User: My target is a DUF982 domain-containing protein from the Rhizobium/Agrobacterium group, possibly just one domain of it.

Target sequence: MDDIPWHESVLFELNDRQDVITVSSSLEAADLLLNKWPKKRGPSYKLAVMTCLDSFRGKQPPELVRQDLIAAAIEAHIYVKPRSINT

Starting minibinder, 71 residues: SRLEQVRLEITLVEEAGPKNLASYVRGGGEFSEKIAKVVKKAIKQAKDPKKSEIRFKEILKLLKEKEKKLQ

Modelled complex:
């Protein structure tokens, strides 16, 4: 399964803004959700995980993963930058 | 990606807990046949806390076994 990049990446500042991570795809979103997410998790986190899984299964578009990931970050009080430049 | 899919499935089950397992697991054949059978039992047994706990542990065990094989 090809990991198609989103039209626009998202920059997240985790660990009290000490870790800056740029995410551009469902695979990178999964890594963030699984390995780098804070322990306190709410319904937006759960939805992002569900959408990410559905994207791998071909049931949801990758852009919805991007949207749900941003919502999960807001819920977790993770700072989100609106846009980053990719080459 | 298969390993990450299983890990996402484990995360969903853990976040749902035994009480809410049925509400987080949607039909449509996304789980293996073995796990899907246990999920079907969990939905039918959702109002029985003791049986829900048994199904929850059973699903996690099967998922973690699958994860181990993929590592």
């Amino acid at each position: 399964m090809d990991d198609i990049p989103w039209h626009e990446s998202v920059l997240f500042e985790l660990n009290d803004r000490q870790d800056v991570i740029t995410v551009s795809s469902s695979l990178e979103a999964a890594d963030l959700l699984l390995n780098k997410w804070p322990k306190k998790r709410g319904p937006s986190y759960k939805l992002a995980v569900m959408t990410c899984l559905d994207s791998f299964r071909g049931k949801q578009p990758p852009e919805l993963v991007r949207q749900d990931l941003i919502a999960a970050a807001i819920e977790a009080h993770i700072y989100v930058k609106p846009r980053s430049i990719n080459t | 990606s298969r390993l990450e899919q299983v890990r996402l499935e484990i995360t969903l089950v853990e976040e749902a807990g035994p009480k809410n397992l049925a509400s987080y697991v949607r039909g449509g054949g996304e789980f293996s046949e073995k796990i899907a059978k246990v999920v079907k039992k969990a939905i039918k047994q959702a109002k029985d806390p003791k049986k829900s706990e048994i199904r929850f542990k059973e699903i996690l065990k099967l998922l973690k076994e699958k994860e181990k094989k993929l590592q």

What is the site like?

Advisor: It is mostly helical, with hydrophobic target residues such as L34, V49, M50, L53 and F56 alongside the positively charged R41, K46 and R57. The binder lays its first helix against it. All structures and binding effects here are computed predictions, not measurements.

User: How does mutating the binder from E to A at position 9 change binding?

Advisor: It is predicted to erode binding severely. E9, in the first helix, rests on target L53 and forms a salt bridge with target R57. This variant has no reliable pose, so the cause is uncertain.

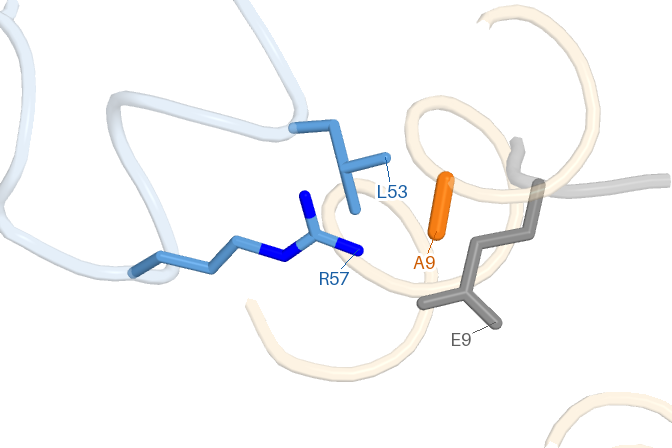
E to A at position 9, overlaid on the earlier pose, with the old side chain gray, the new one orange and target L53 and R57 blue. These views use one predicted model apiece and draw its polar contacts as dashes; the discussion ignores those that don't recur across predictions.

User: After E to I at position 4, does binding go down?

Advisor: No, predicted binding goes up, making this the best design so far. E4 sits near the like-charged target D31, whereas I4 nestles against target L27 and F56. Trading repulsion for hydrophobic contact probably helps, even though binder E30 stops leaning on target R57.

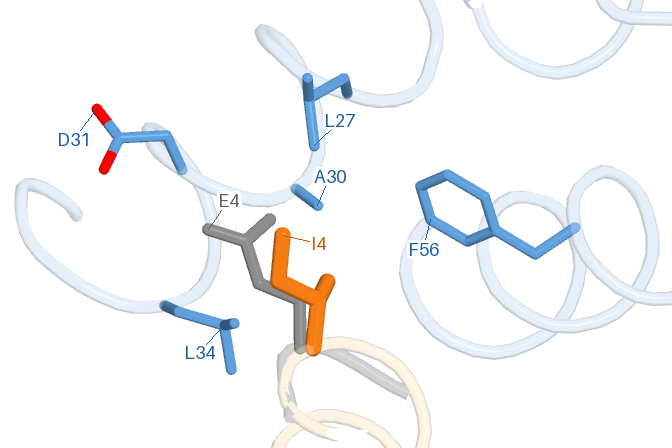
E to I at position 4, with target L27, D31 and F56.

User: With E to P at position 9, is binding tightened or loosened?

Advisor: Greatly loosened, by the prediction. No dependable pose emerges to show what becomes of the contacts with target L53 and R57. Proline lacks a backbone NH and may distort the helix.

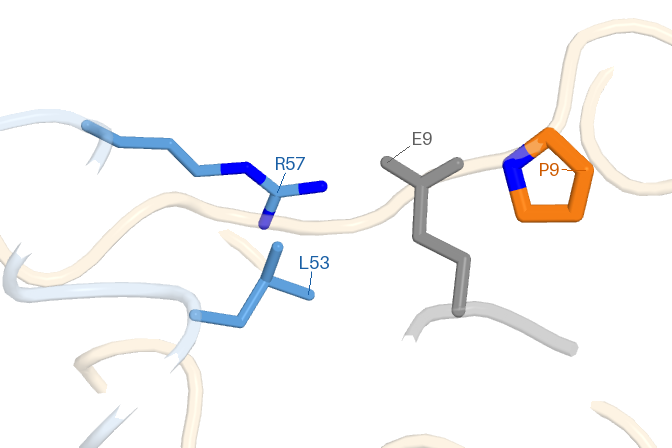
E to P at position 9, overlaid on the earlier pose, with target L53 and R57.

User: Which binds more tightly, R to F at position 7 or the best design so far?

Advisor: The best design so far, by a wide computed margin. R7 lies against target L34, and the variant cannot be placed reliably. A rigid ring may fit less well than arginine's flexible chain.

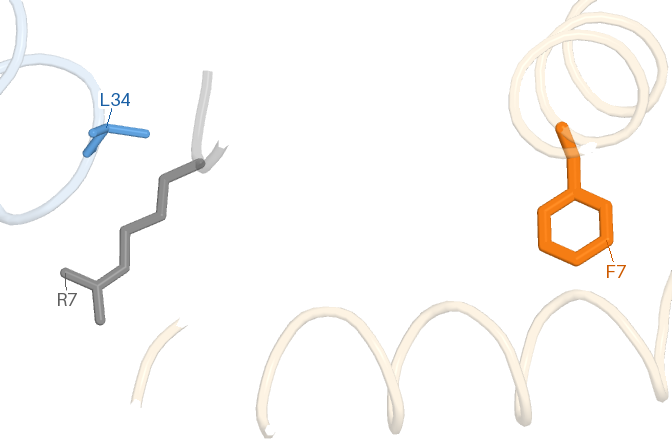
R to F at position 7, overlaid on the earlier pose, with target L34.

User: What does R to V at position 7 do?

Advisor: It sharply erodes predicted binding. V7 still meets target L34, but binder I4, Q5 and L8 lose target F56, L53 and V49, respectively. New contacts from binder L12 to target L53 and binder Y24 to target R57 apparently fail to compensate. The short, branched valine may shift the helix.

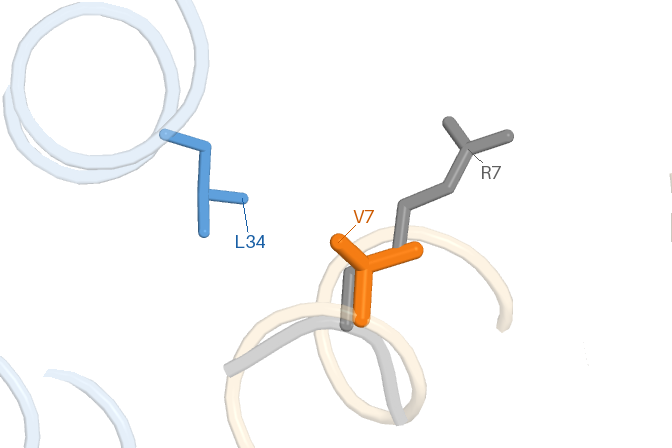
R to V at position 7, with target L34.

User: Does binding drop after L to M at position 8?

Advisor: No, it is predicted to stay level, so L8 remains. Both side chains reach from the helix to target A30, L34, V49, C52, L53 and F56. Flexible, hydrophobic methionine seems to fill the same space.

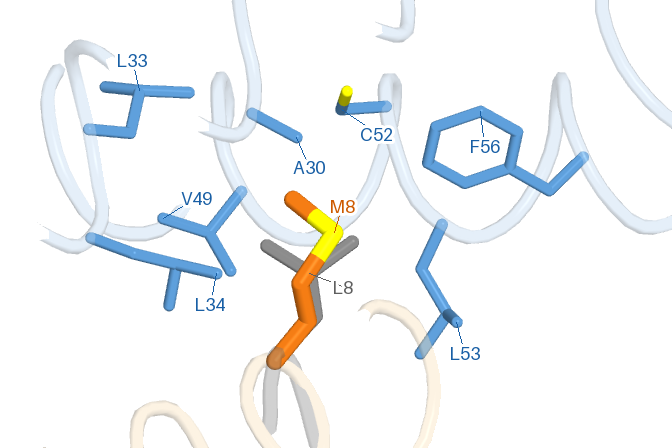
L to M at position 8, with target A30, L34, V49, C52, L53 and F56.

User: Does S to Y at position 1 tighten or loosen binding?

Advisor: It loosens modelled binding. At the binder's tip, S1 grazes target F56, while Y1 settles on target L27. Binder E30 regains target R57, but binder L8 loses target C52, which may matter more.

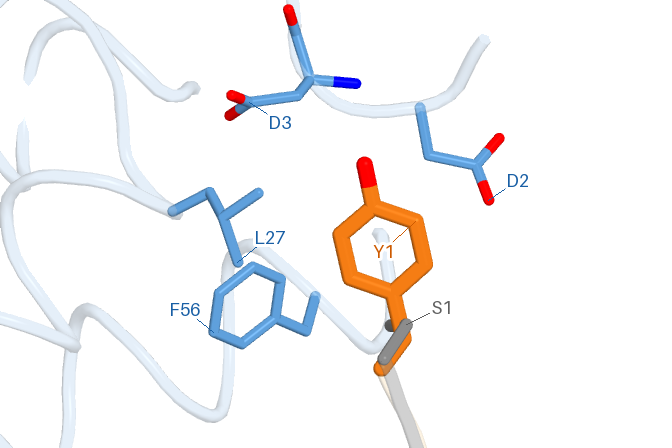
S to Y at position 1, with target D2, D3, L27 and F56.

User: Compare G to A at position 29 with the best design so far: which binds more tightly?

Advisor: Neither; the predictions look equivalent. This loop glycine only brushes target R57, and alanine makes no lasting contact, so little seems at stake.

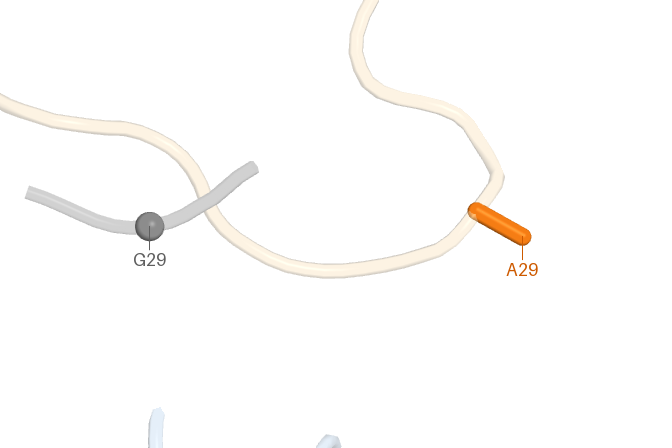
G to A at position 29, with the old binder overlaid on the new pose and no target residue near enough to draw.

User: How does E to W at position 15 affect binding?

Advisor: It leaves predicted binding about as is. E15, further along the helix, touches target Y45 and forms a salt bridge with target R41. W15 instead hydrogen-bonds to that arginine's backbone and covers target R41, G42, P43 and K46, apparently an even trade.

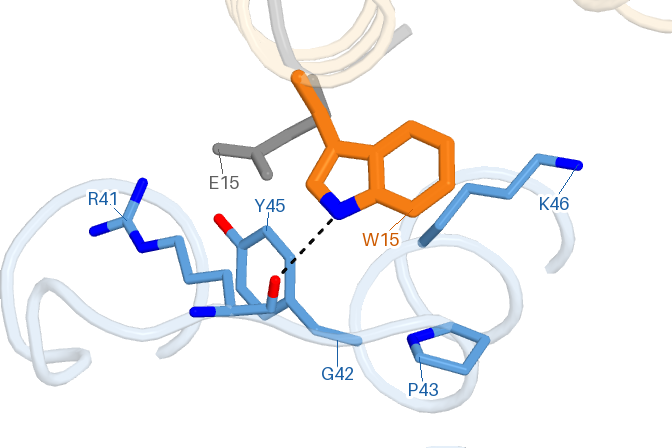
E to W at position 15, with target R41, G42, P43, Y45 and K46.

User: After I to W at position 4, does binding fall?

Advisor: No, computed binding holds level, and I4 stays. Tryptophan keeps target L27 and F56 and adds target A30, D31 and L34, while binder T11 replaces R7 against that last residue. Covering more surface brings no evident gain.

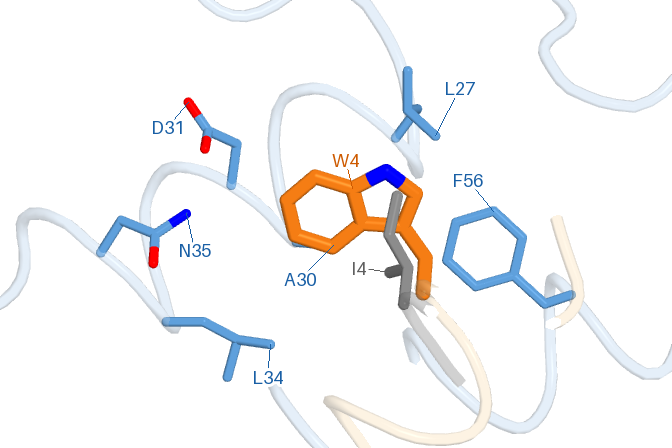
I to W at position 4, with target L27, A30, D31, L34 and F56.

User: Is binding tighter or looser with L to V at position 12?

Advisor: Seemingly neither, as modelled. L12 spans target V49 and M50, while the shorter valine reaches only M50. Binder L8 also loses target V49, and binder E30 gains target R57. This helix position appears to tolerate trimming, but L12 stays.

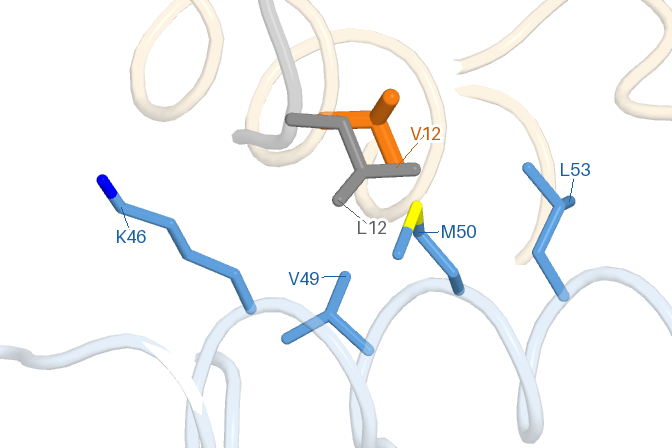
L to V at position 12, with target V49 and M50.

User: Which holds the target better, L to V at position 8 or the best design so far?

Advisor: The best design so far is expected to bind far better. The variant has no trustworthy pose. Valine is probably too short to span the target's hydrophobic patch around V49, C52 and F56 as leucine and methionine do.

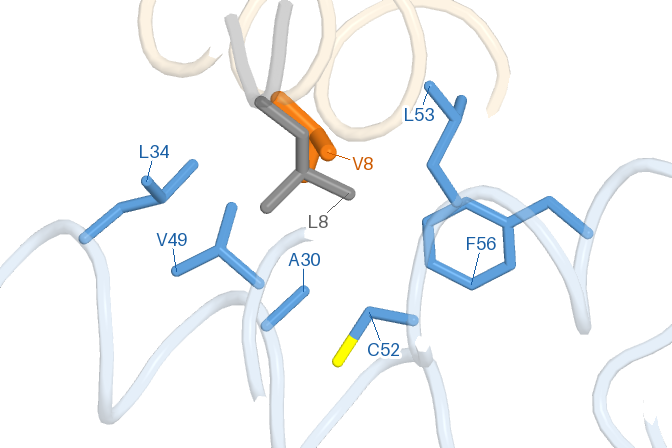
L to V at position 8, with target A30, L34, V49, C52, L53 and F56.

User: What is the effect of L to Y at position 8?

Advisor: Predicted binding falls steeply, again without a reliable pose. Tyrosine's bulky ring and polar hydroxyl may not fit the patch that L8 occupies, suggesting that shape matters alongside hydrophobicity.

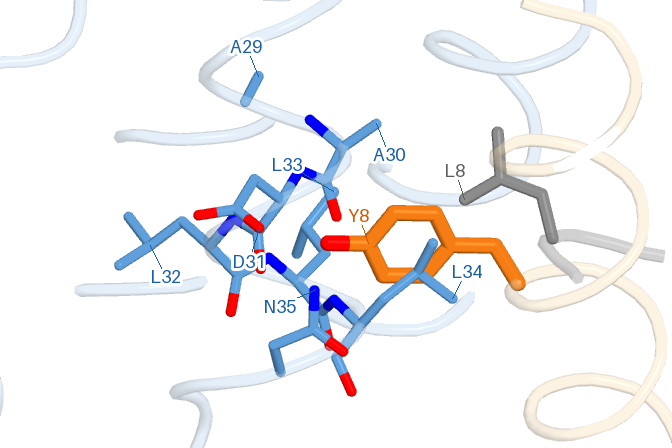
L to Y at position 8, overlaid on the earlier pose, with target A30, D31, L33 and L34.

User: With I4 in place, does E to A at position 9 lower binding?

Advisor: No, predicted binding rises, and this becomes the best design so far. A9 gives up the salt bridge to target R57 and only skims target L53. The binder's loop takes over that arginine, with a salt bridge from E30 and a backbone hydrogen bond from G27. The same mutation fares far worse alongside E4, so its effect appears to depend on position 4.

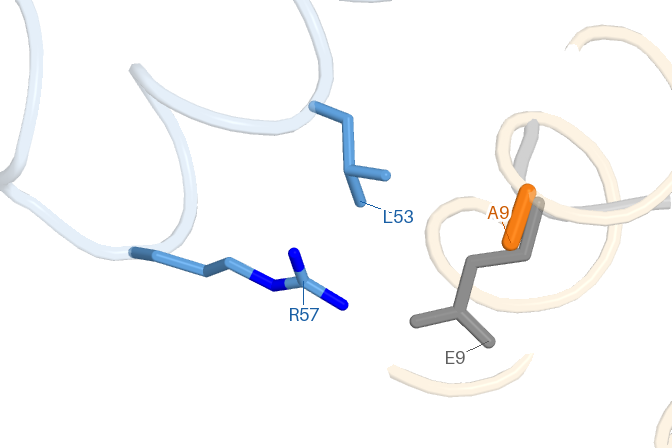
E to A at position 9, with target L53 and R57.

User: Does E to F at position 30 tighten or loosen binding?

Advisor: Neither, going by the prediction, so E30 stays. Its salt bridges to target R57 and K59 give way to a glancing touch on R57, and binder G27 loses its hydrogen bond. The contacts do not explain why this costs so little.

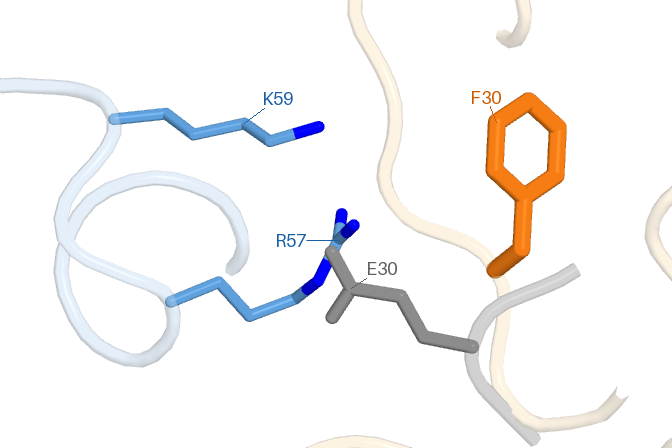
E to F at position 30, with target R57 and K59.

User: Which binds more tightly, S to K at position 23 or the best design so far?

Advisor: The variant, by a large predicted margin, so it is carried forward. Neither loop residue makes steady contact with the target. The backbone hydrogen bond to target R57 moves from binder G27 to R26, and binder E30 loses its salt bridge to target K59. Lysine may act indirectly by reshaping the loop.

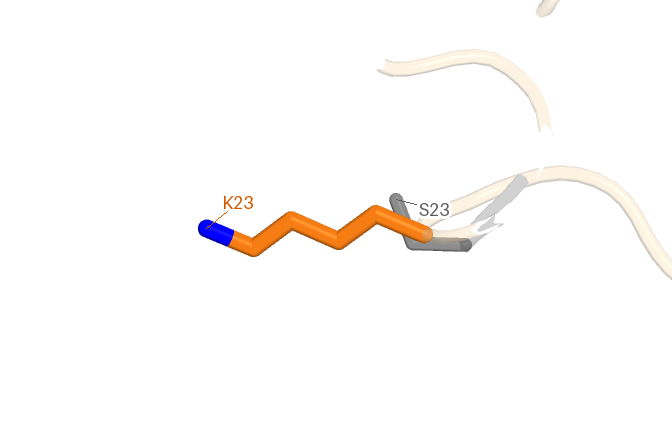
S to K at position 23, with no target residue near enough to draw.

User: How does Q to E at position 5 change binding?

Advisor: Computed binding is essentially unchanged, and Q5 stays. Both similarly sized side chains lie against target L53 and F56, so this helix position seems indifferent to the added charge.

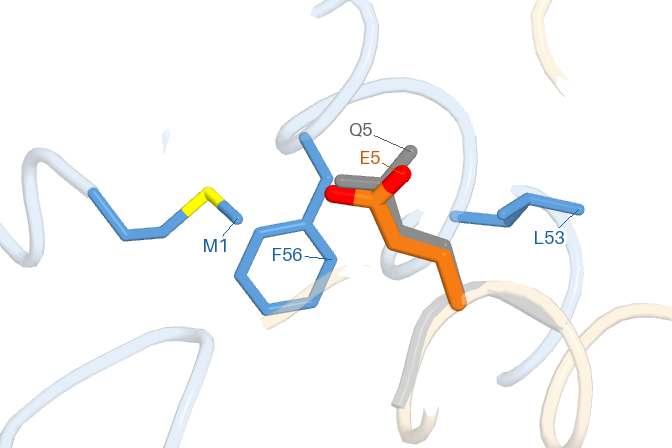
Q to E at position 5, with target M1, L53 and F56.

User: After F to Q at position 31, does binding go down?

Advisor: Yes, predicted binding drops a long way. F31 only grazes target R57, yet with glutamine that touch fades, and binder R26 and E30 lose hold of the arginine too. The ring may brace the loop.

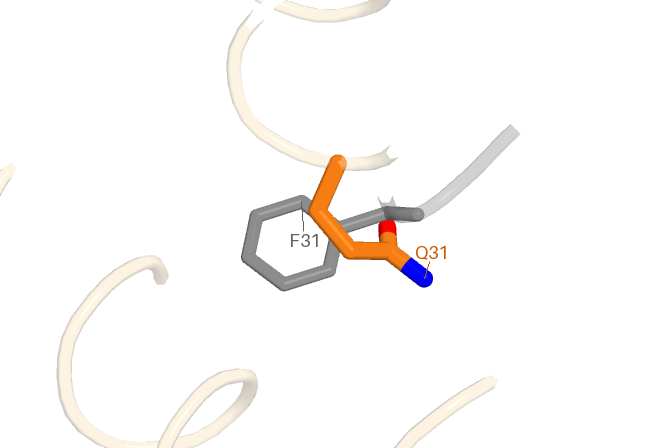
F to Q at position 31, with the old binder overlaid on the new pose and no target residue near enough to draw.

User: Which design is best overall?

Advisor: The one combining E to I at position 4, E to A at position 9 and S to K at position 23. Its interface is confidently modelled, and its predicted binding is far better than the starting design's.

Final sequence: SRLIQVRLAITLVEEAGPKNLAKYVRGGGEFSEKIAKVVKKAIKQAKDPKKSEIRFKEILKLLKEKEKKLQ

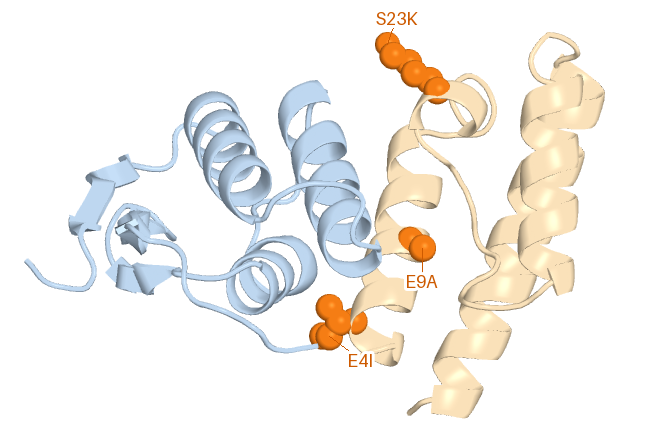
The whole final complex, with the target pale blue, the binder pale orange and side chains that differ from the start as orange spheres.

User: What does this target want from a binder?

Advisor: The predictions favor a helix with leucine or methionine at position 8, against the target's hydrophobic patch, and a hydrophobic residue at position 4, against target L27. Binder Q5, R7, T11, L12 and E15 complete that face, with some latitude at 5, 12 and 15. Alanine is favored at 9 when I4 is present.

In the binder's loop, Y24 rests on target K46 and M50, while the R26 backbone and the replaceable E30 hold target R57. Lysine at 23 and phenylalanine at 31 are favored, probably for supporting that loop.

The predictions argue against a negative charge at 4, tyrosine at 1, phenylalanine or valine at 7, valine or tyrosine at 8, proline at 9 and glutamine at 31.